# Mutating a minibinder against the chemotaxis protein CheD

The target was chemotaxis protein CheD from Gammaproteobacteria.

Target sequence: MTAQQSSFLNLAPGDFVYGIRGKQKYFTVLGSCISLVLWHPASRFYAMCHYINPQTPPGESSCSLVKGRYADQVLPYLEKQVLKHQINPAELELTLCGGASSAAADSLARHYQIARLNIEVAHEFIRKNQWQIKLEDTGGQLARRLRFDSNTGELEVVTVYTRTSSYE

Starting minibinder: MRRSSRRLREQLEDAFEDLLQRLRGLRDLEEILRTFDRFYRRMAARYRSNSDDLDIVDVFFQEKNAEFFFRYFLERQARRRRRRR

Here is the predicted structure of the unmutated complex.
Amino acid sequence: MTAQQSSFLNLAPGDFVYGIRGKQKYFTVLGSCISLVLWHPASRFYAMCHYINPQTPPGESSCSLVKGRYADQVLPYLEKQVLKHQINPAELELTLCGGASSAAADSLARHYQIARLNIEVAHEFIRKNQWQIKLEDTGGQLARRLRFDSNTGELEVVTVYTRTSSYE
Amino acid sequence: MRRSSRRLREQLEDAFEDLLQRLRGLRDLEEILRTFDRFYRRMAARYRSNSDDLDIVDVFFQEKNAEFFFRYFLERQARRRRRRR
């Protein structure tokens, strides 16, 4: 009965949260998916997402389940929340994390493309909004565990998918 | 990959084949997404007592999920291109 039972809530793939002066600590594990965390120290506004794919398939309409899954839906939605709370974008602290390409042979090319596209769409969105990245830990071949305290803005990134022997 | 990790990966592959069978009869995107979400939550709950296992489940799910829906995206894009001619 350790810290895991009382400390952190899993932000699952497709989930997102936002608010002011949060009371929850979150963790998320990131393979090819991306988490963008927004933190505004002065107001203690927070937002955090875990998107899976860069773009909504053609012909699909948005709904709550689709919104968090796709970067082209969740990122504008979180921007809307920043604007609704009248937060100065120059004061936002951003963390961008994830987008690893696994070394699994059968899916490497496909996986690499998805991870790269997920990173690129975030960079374009951030550039378009003239937001500033404070911490970026994206790409490579290793998964990450991101922990975030929505009350304090404290954040930690740890590598969680380590290389095994070359024969396994 | 450790011996226990290899066994877990094999169990996840078997469970994913079951998921694929459930998905065959579904045409509605929202229903497909709910089915994926239920699968993920069940697997995550099953292995939640071991953080290393849960990490493997999360990465596995992300690999399969991203690939499945990227293929879905490509199919919808191809249908759109045919209709625009």
């Amino acid at each position: 009965m350790t810290a895991q039972q009382s400390s952190f809530l899993n932000l699952a793939p497709g989930d997102f949260v936002y608010g002011i002066r949060g009371k929850q600590k979150y963790f998320t594990v990131l393979g090819s998916c991306i988490s963008l965390v927004l933190w505004h120290p002065a107001s203690r506004f927070y937002a955090m997402c875990h998107y899976i794919n860069p773009q909504t398939p053609p012909g699909e309409s948005s709904c709550s389940l689709v919104k968090g899954r796709y970067a082209d839906q969740v990122l504008p939605y979180l921007e809307k929340q920043v604007l609704k709370h009248q937060i100065n974008p120059a004061e936002l602290e951003l963390t961008l994390c994830g987008g690893a390409s696994s070394a699994a042979a059968d899916s490497l090319a496909r996986h690499y493309q998805i991870a790269r596209l997920n990173i690129e769409v975030a960079h374009e969105f951030i550039r378009k909004n003239q937001w500033q990245i404070k911490l970026e830990d994206t790409g490579g071949q290793l998964a990450r565990r991101l922990r975030f305290d929505s009350n304090t803005g404290e954040l930690e990134v740890v590598t969680v998918y380590t290389r095994t022997s070359s024969y396994e | 990959m450790r011996r226990s990790s290899r066994r877990l990966r094999e169990q996840l592959e078997d469970a994913f084949e079951d998921l694929l069978q459930r998905l065959r009869g579904l045409r509605d995107l929202e229903e497909i997404l709910r089915t994926f979400d239920r699968f993920y939550r069940r697997m995550a709950a099953r292995y939640r007592s071991n953080s290393d296992d849960l990490d493997i489940v999360d990465v596995f799910f992300q690999e399969k999920n991203a690939e499945f829906f990227f293929r879905y995206f490509l199919e919808r894009q191809a249908r759109r291109r045919r209709r625009r001619r």

Every structure and binding outcome described here was computed, not measured.

## 1. Phe61 to Tyr

Changing Phe61 to Tyr, in the binder's third helix, was predicted to be advantageous. Both rings packed against Pro13 in a target loop, so the mutation added a hydroxyl while preserving a favorable aromatic contact with proline. Elsewhere, binder Leu33 reached target Lys67, and the backbone of binder Ala66 formed a hydrogen bond with target Asn53. The gain may have come from these adjustments, since the hydroxyl had no evident partner. This mutant became the current lead.

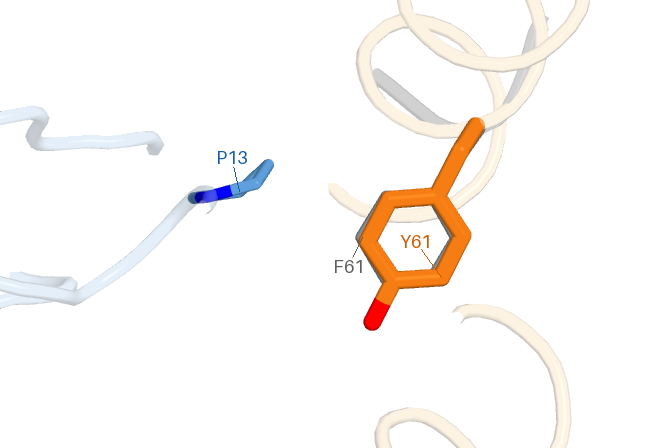
Phe61 to Tyr beside target Pro13, with the old side chain in gray, the new one in orange and target residues in blue. Here and below, any dashes link polar atoms that lie close in one sampled model; a bond that most other predictions lack is treated as absent in the text.

## 2. Gln62 to Tyr and Glu63 to Gln

Together, Gln62 to Tyr and Glu63 to Gln in the third helix were predicted to be severely damaging. Gln62 had hydrogen-bonded to the backbone of target Val29 and Gly31 and rested against Leu30 and Cys33, whereas Glu63 only grazed target Ser32 and Ser102. The mutant could not be placed reliably on the target. A bulky ring probably could not replace an amide fitted to the target's backbone, although neither mutation was tested alone. Both were discarded.

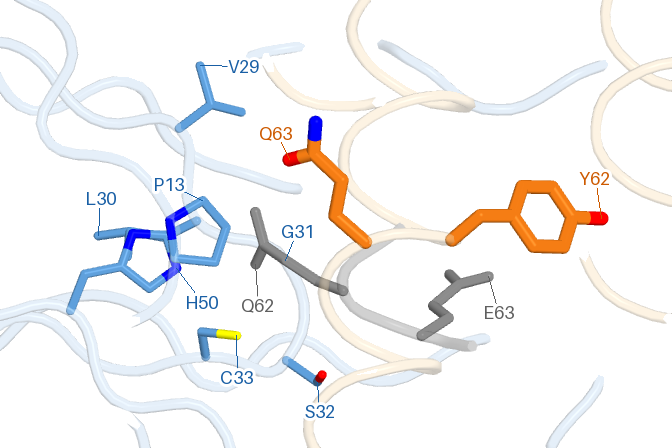
Gln62 to Tyr and Glu63 to Gln, laid onto the earlier design's pose, near target Val29, Leu30, Gly31, Ser32 and Cys33.

## 3. Arg76 to Tyr

A mutant with Arg76 to Tyr, late in the third helix, was predicted to be damaging. Arginine had both packed against target Pro58 and hydrogen-bonded to its backbone. Tyrosine kept only the packing, and binder Phe70 also lost touch with target Leu117. A long, flexible hydrogen-bond donor seemed better suited to this loop's carbonyl than a rigid ring, and Arg76 stayed.

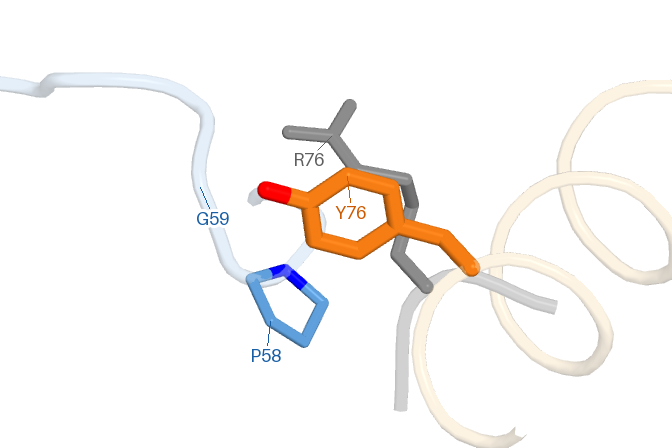
Arg76 to Tyr beside target Pro58 and Gly59.

## 4. Asp58 to Pro

For Asp58 to Pro, the predicted effect was severely damaging. Either residue packed against Val29 on a target strand, but the binder shifted as a whole and lost several contacts, including that of its Phe69 with target Arg69. Proline lacks the backbone NH that a helix needs, so it may have distorted the third helix about a turn before Gln62. The current lead was unchanged.

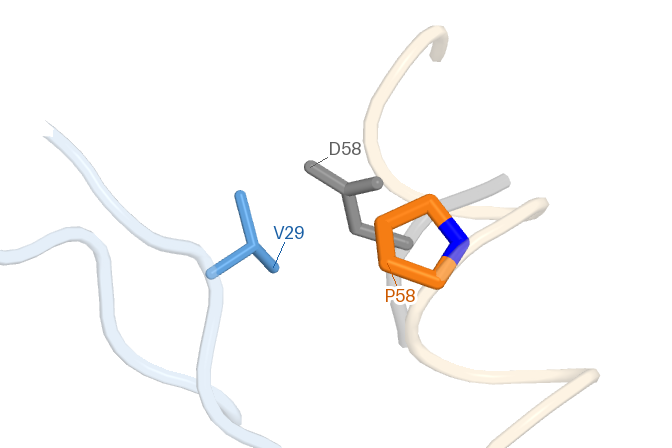
Asp58 to Pro beside target Val29.

## 5. Ala66 to Glu

Ala66 to Glu, in the middle of the third helix, was predicted to be damaging. Alanine had packed against target Ile114 while its backbone bonded to Asn53. Glutamate still touched Ile114 and found a hydrogen bond to target Ser32, but the Asn53 bond disappeared and the binder moved. Binder Asn65 left target Ile52, and binder Phe70 left Ile114. The longer side chain apparently disturbed more than its new bond repaid, and it was rejected.

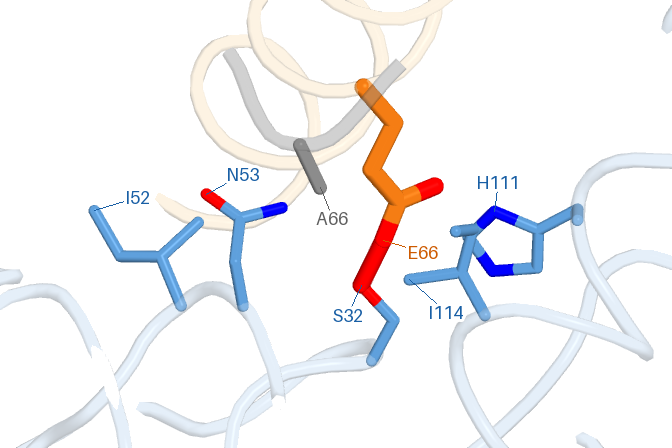
Ala66 to Glu among target Ser32, Ile52, Asn53, His111 and Ile114.

## 6. Glu30 to Asp

In the second helix, Glu30 to Asp was predicted to be tolerated, with essentially no change. Glutamate had formed a salt bridge with target Lys67 while lying close to the like charge of target Glu60. The shorter aspartate kept the bridge and avoided that close approach, and binder Arg76 gained a bond to the backbone of target Gly59. These changes brought no clear benefit, so the current lead kept Glu30.

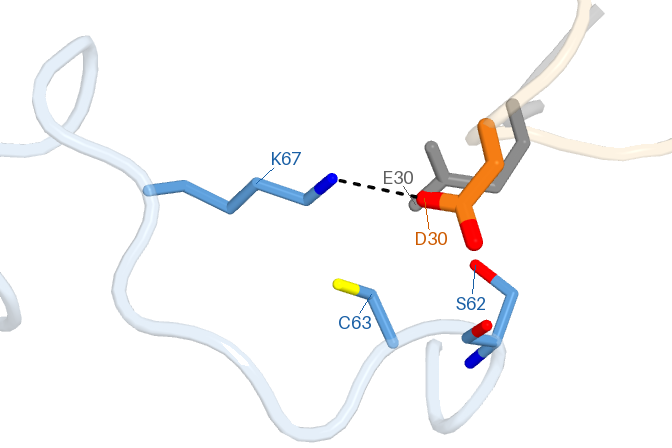
Glu30 to Asp near target Ser62, Cys63 and Lys67.

## 7. Glu30 to Trp

At the same position, Glu30 to Trp was predicted to be damaging. The indole packed against target Cys63 and Leu65 but gave up the salt bridge to Lys67. Binder Leu33 also lost Lys67, and binder Arg76 moved its packing from target Pro58 to Pro57. Taken with the aspartate result, this suggested that the site suited a modest acidic side chain better than a large aromatic one. Tryptophan was not retained.

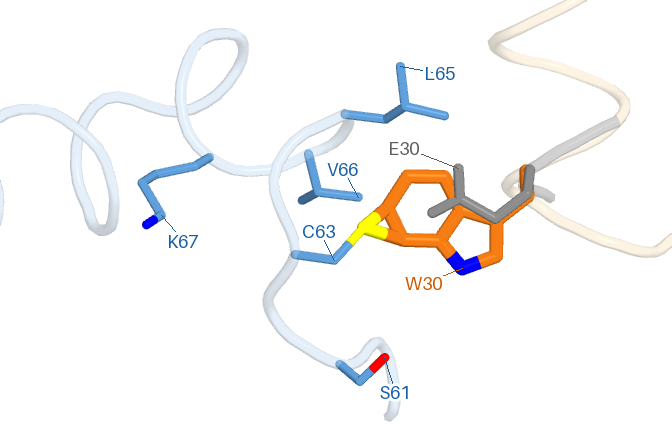
Glu30 to Trp near target Cys63, Leu65, Val66 and Lys67.

## 8. Leu29 to Ala and Arg71 to Lys

Pairing Leu29 to Ala in the second helix with Arg71 to Lys in the third was predicted to be damaging. Leucine had lain against target Glu60, which alanine could scarcely reach. Arg71 had no consistent partner, and lysine only brushed target Arg110. Lost packing at position 29 was a plausible cause, but the pair did not separate the two effects. Neither mutation was kept.

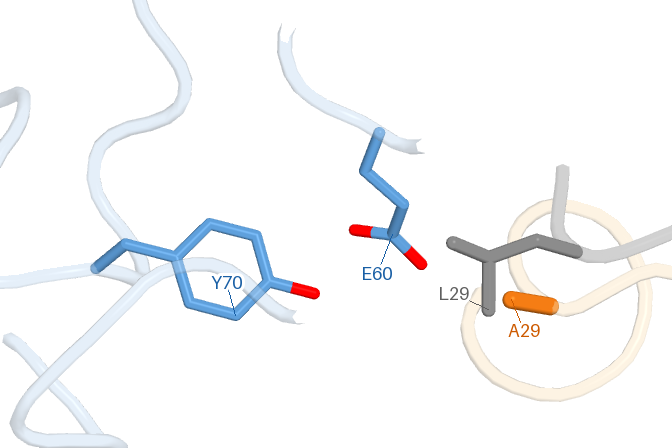
Leu29 to Ala near target Glu60 and Tyr70.

## 9. Leu29 to Lys

The single mutation Leu29 to Lys was predicted to be damaging. Although lysine might have been expected to pair with target Glu60, it bonded to the backbone of Gly59 instead, and leucine's packing was lost. Binder Tyr72 also came away from target Pro57. Both substitutions at position 29 were consistent with a need for a sizeable nonpolar side chain against this loop, and leucine remained.

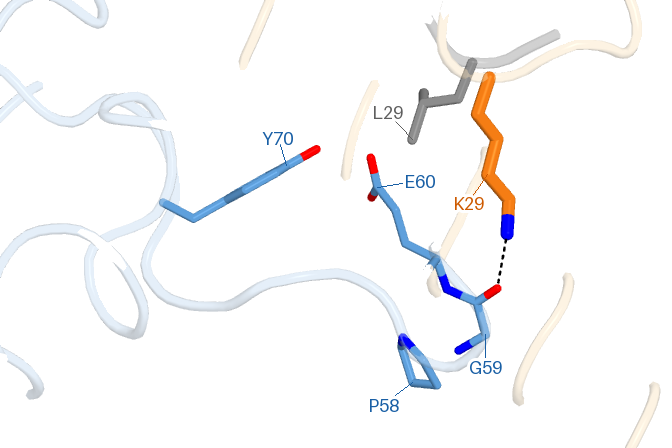
Leu29 to Lys near target Pro58, Gly59, Glu60 and Tyr70.

## 10. Phe70 to Ile

Prediction found Phe70 to Ile, in the third helix, to be tolerated, on a par with the current lead. Phenylalanine had covered Ile114 and Leu117 on a target helix, while isoleucine reached only Ile114. Binder Leu29 gained packing on target Pro57, and binder Leu54 on target Phe27, perhaps compensating. The Lys67 and Asn53 contacts gained in the first mutant both vanished, so neither seemed indispensable. With no clear gain, Phe70 stayed.

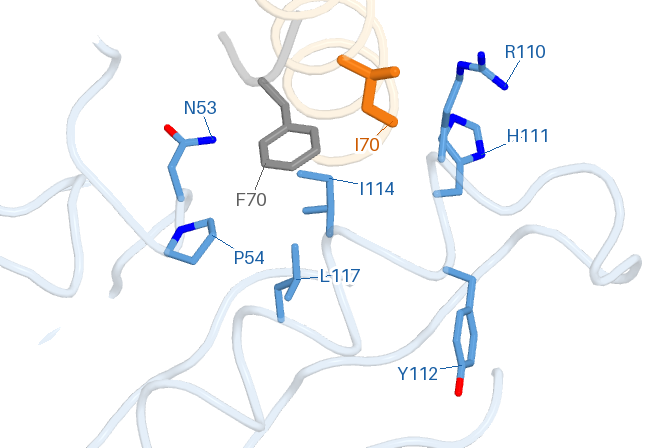
Phe70 to Ile near target Tyr112, Ile114 and Leu117.

## 11. Ala66 to Lys

Substituting Ala66 to Lys was predicted to be damaging. Lysine lay against target Ser32 and His111, giving up alanine's contacts with Asn53 and Ile114. Binder Phe69 and Phe70 lost packing on target Arg69 and Leu117, respectively, despite a new salt bridge between binder Arg41 and target Asp15. Long side chains of both charges had now fared poorly here, which pointed to limited room more than to the sign of the charge. Alanine was retained.

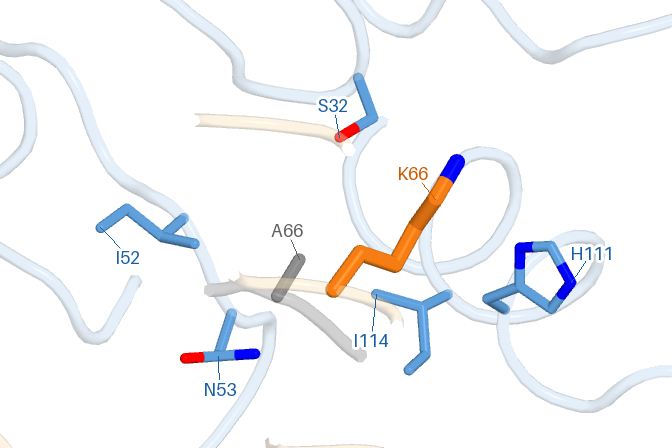
Ala66 to Lys among target Ser32, Ile52, Asn53, His111 and Ile114.

## 12. Leu74 to Pro

Leu74 to Pro was predicted to be damaging. Neither residue made a lasting target contact, so the effect was probably indirect. Binder Ala66, Phe69 and Tyr72 lost their contacts with target Asn53, Arg69 and Pro57, respectively, as might follow if proline bent or loosened the third helix. The mutant was dropped.

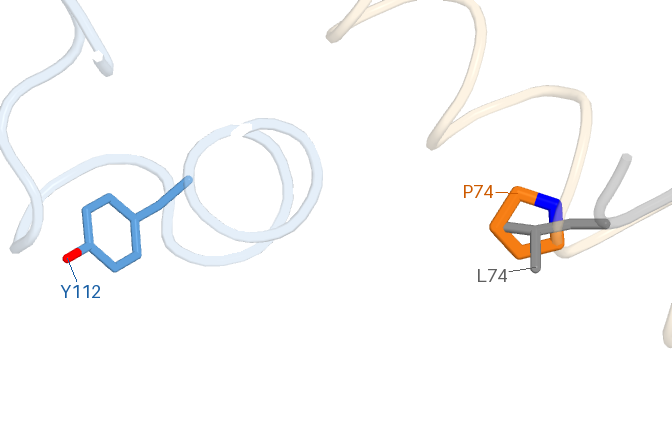
Leu74 to Pro near target Tyr112.

## 13. Asn65 to Ser

The third-helix mutation Asn65 to Ser was predicted to be advantageous. Asparagine had packed against target Ile52 and hydrogen-bonded to Arg69, whereas serine made only glancing contact with these residues and Asn53. However, binder Tyr61 now bonded to Arg69, and binder Leu29 and Arg76 both packed on target Pro57, although binder Arg80 left Pro58. The smaller side chain may have let its neighbors settle more favorably. This mutant, carrying Tyr61 and Ser65, became the current lead.

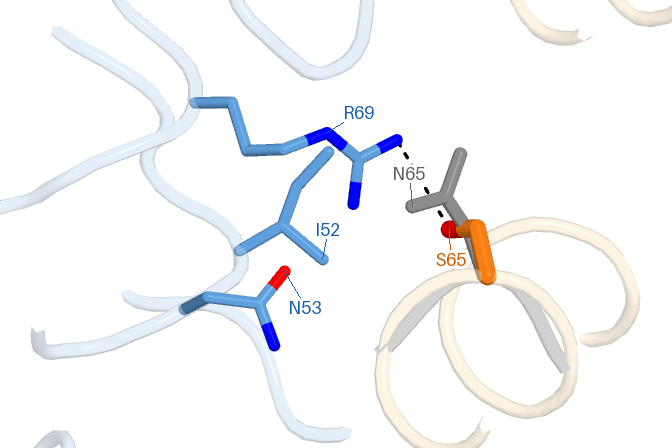
Asn65 to Ser beside target Ile52, Asn53 and Arg69.

## 14. Arg9 to Leu and Leu33 to Ile

Combining Arg9 to Leu in the first helix with Leu33 to Ile in the second was predicted to be advantageous. Position 9 had no persistent target contact before or after. At position 33, packing moved from target Lys67 to Leu65 and Arg69, giving the branched side chain a hydrophobic partner. Binder Glu30 lost its salt bridge to Lys67, which was evidently not essential. The new packing could explain the gain, but an effect of Leu9 on the binder's own fold could not be excluded. Both mutations entered the current lead.

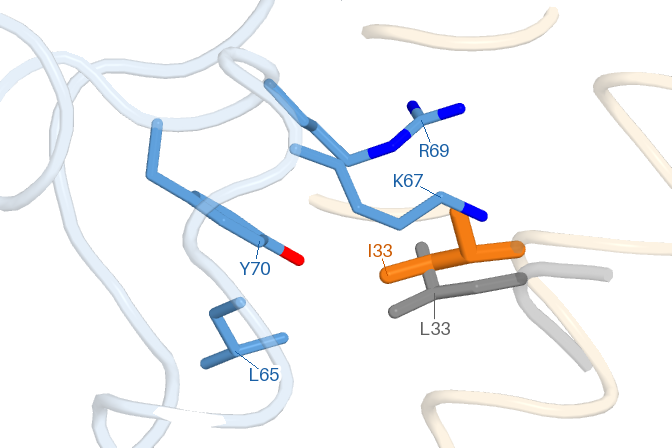
Leu33 to Ile near target Leu65, Lys67, Arg69 and Tyr70.

## 15. Asp37 to Trp

In the second helix, Asp37 to Trp was predicted to be damaging. Aspartate had formed a salt bridge with target Arg69. Tryptophan replaced it with packing on target Pro13 and Ile52, and the binder shifted position. The added nonpolar contact apparently did not make up for the lost charge pair and the displacement, so Asp37 stayed.

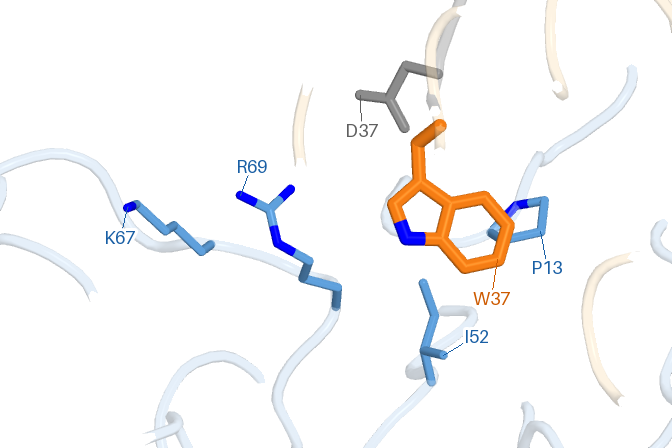
Asp37 to Trp among target Pro13, Ile52, Lys67 and Arg69.

## The resulting design

The best design was mutant 14, which carried Arg9 to Leu, Leu33 to Ile, Phe61 to Tyr and Asn65 to Ser. It was predicted to be far better than the starting minibinder, with a confidently modelled interface.

Final sequence: MRRSSRRLLEQLEDAFEDLLQRLRGLRDLEEIIRTFDRFYRRMAARYRSNSDDLDIVDVFYQEKSAEFFFRYFLERQARRRRRRR

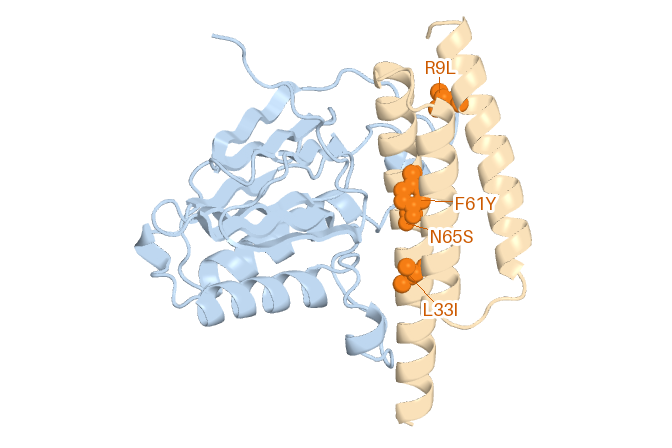
The final complex, with the target in pale blue, the binder in pale orange and the side chains that differ from the start as orange spheres.

## What the predictions favored against CheD

The binder's third helix carried most of the interface. The predictions favored an amide at Gln62 to bond with the backbone of target Val29, Gly31 and Cys33, tyrosine at position 61 against target Pro13, and small residues at positions 65 and 66. In the final model, Ser65 bonded to target Arg69 and Ala66 fitted against Asn53 and Ile114. Position 70 accepted either hydrophobic residue, phenylalanine or isoleucine, against Ile114.

The target loop from Gln55 to Glu60 was met by nonpolar packing from binder Leu29, Tyr72 and Phe73, and by a backbone hydrogen bond and a salt bridge from Arg76. In the second helix, the models favored an acid at position 37 opposite target Arg69 and, with Leu9 alongside, isoleucine at position 33. Binder Tyr40, against target Asn10, Ala12 and Pro13, and binder Asp55, paired with target Arg145, also contributed contacts but were never varied.

The predictions argued against proline in the third helix, long charged side chains at positions 29 and 66, and large rings in place of the charged residues at 30, 37 and 76. New contacts rarely helped when they displaced a well-fitted polar partner or shifted the binder on the target.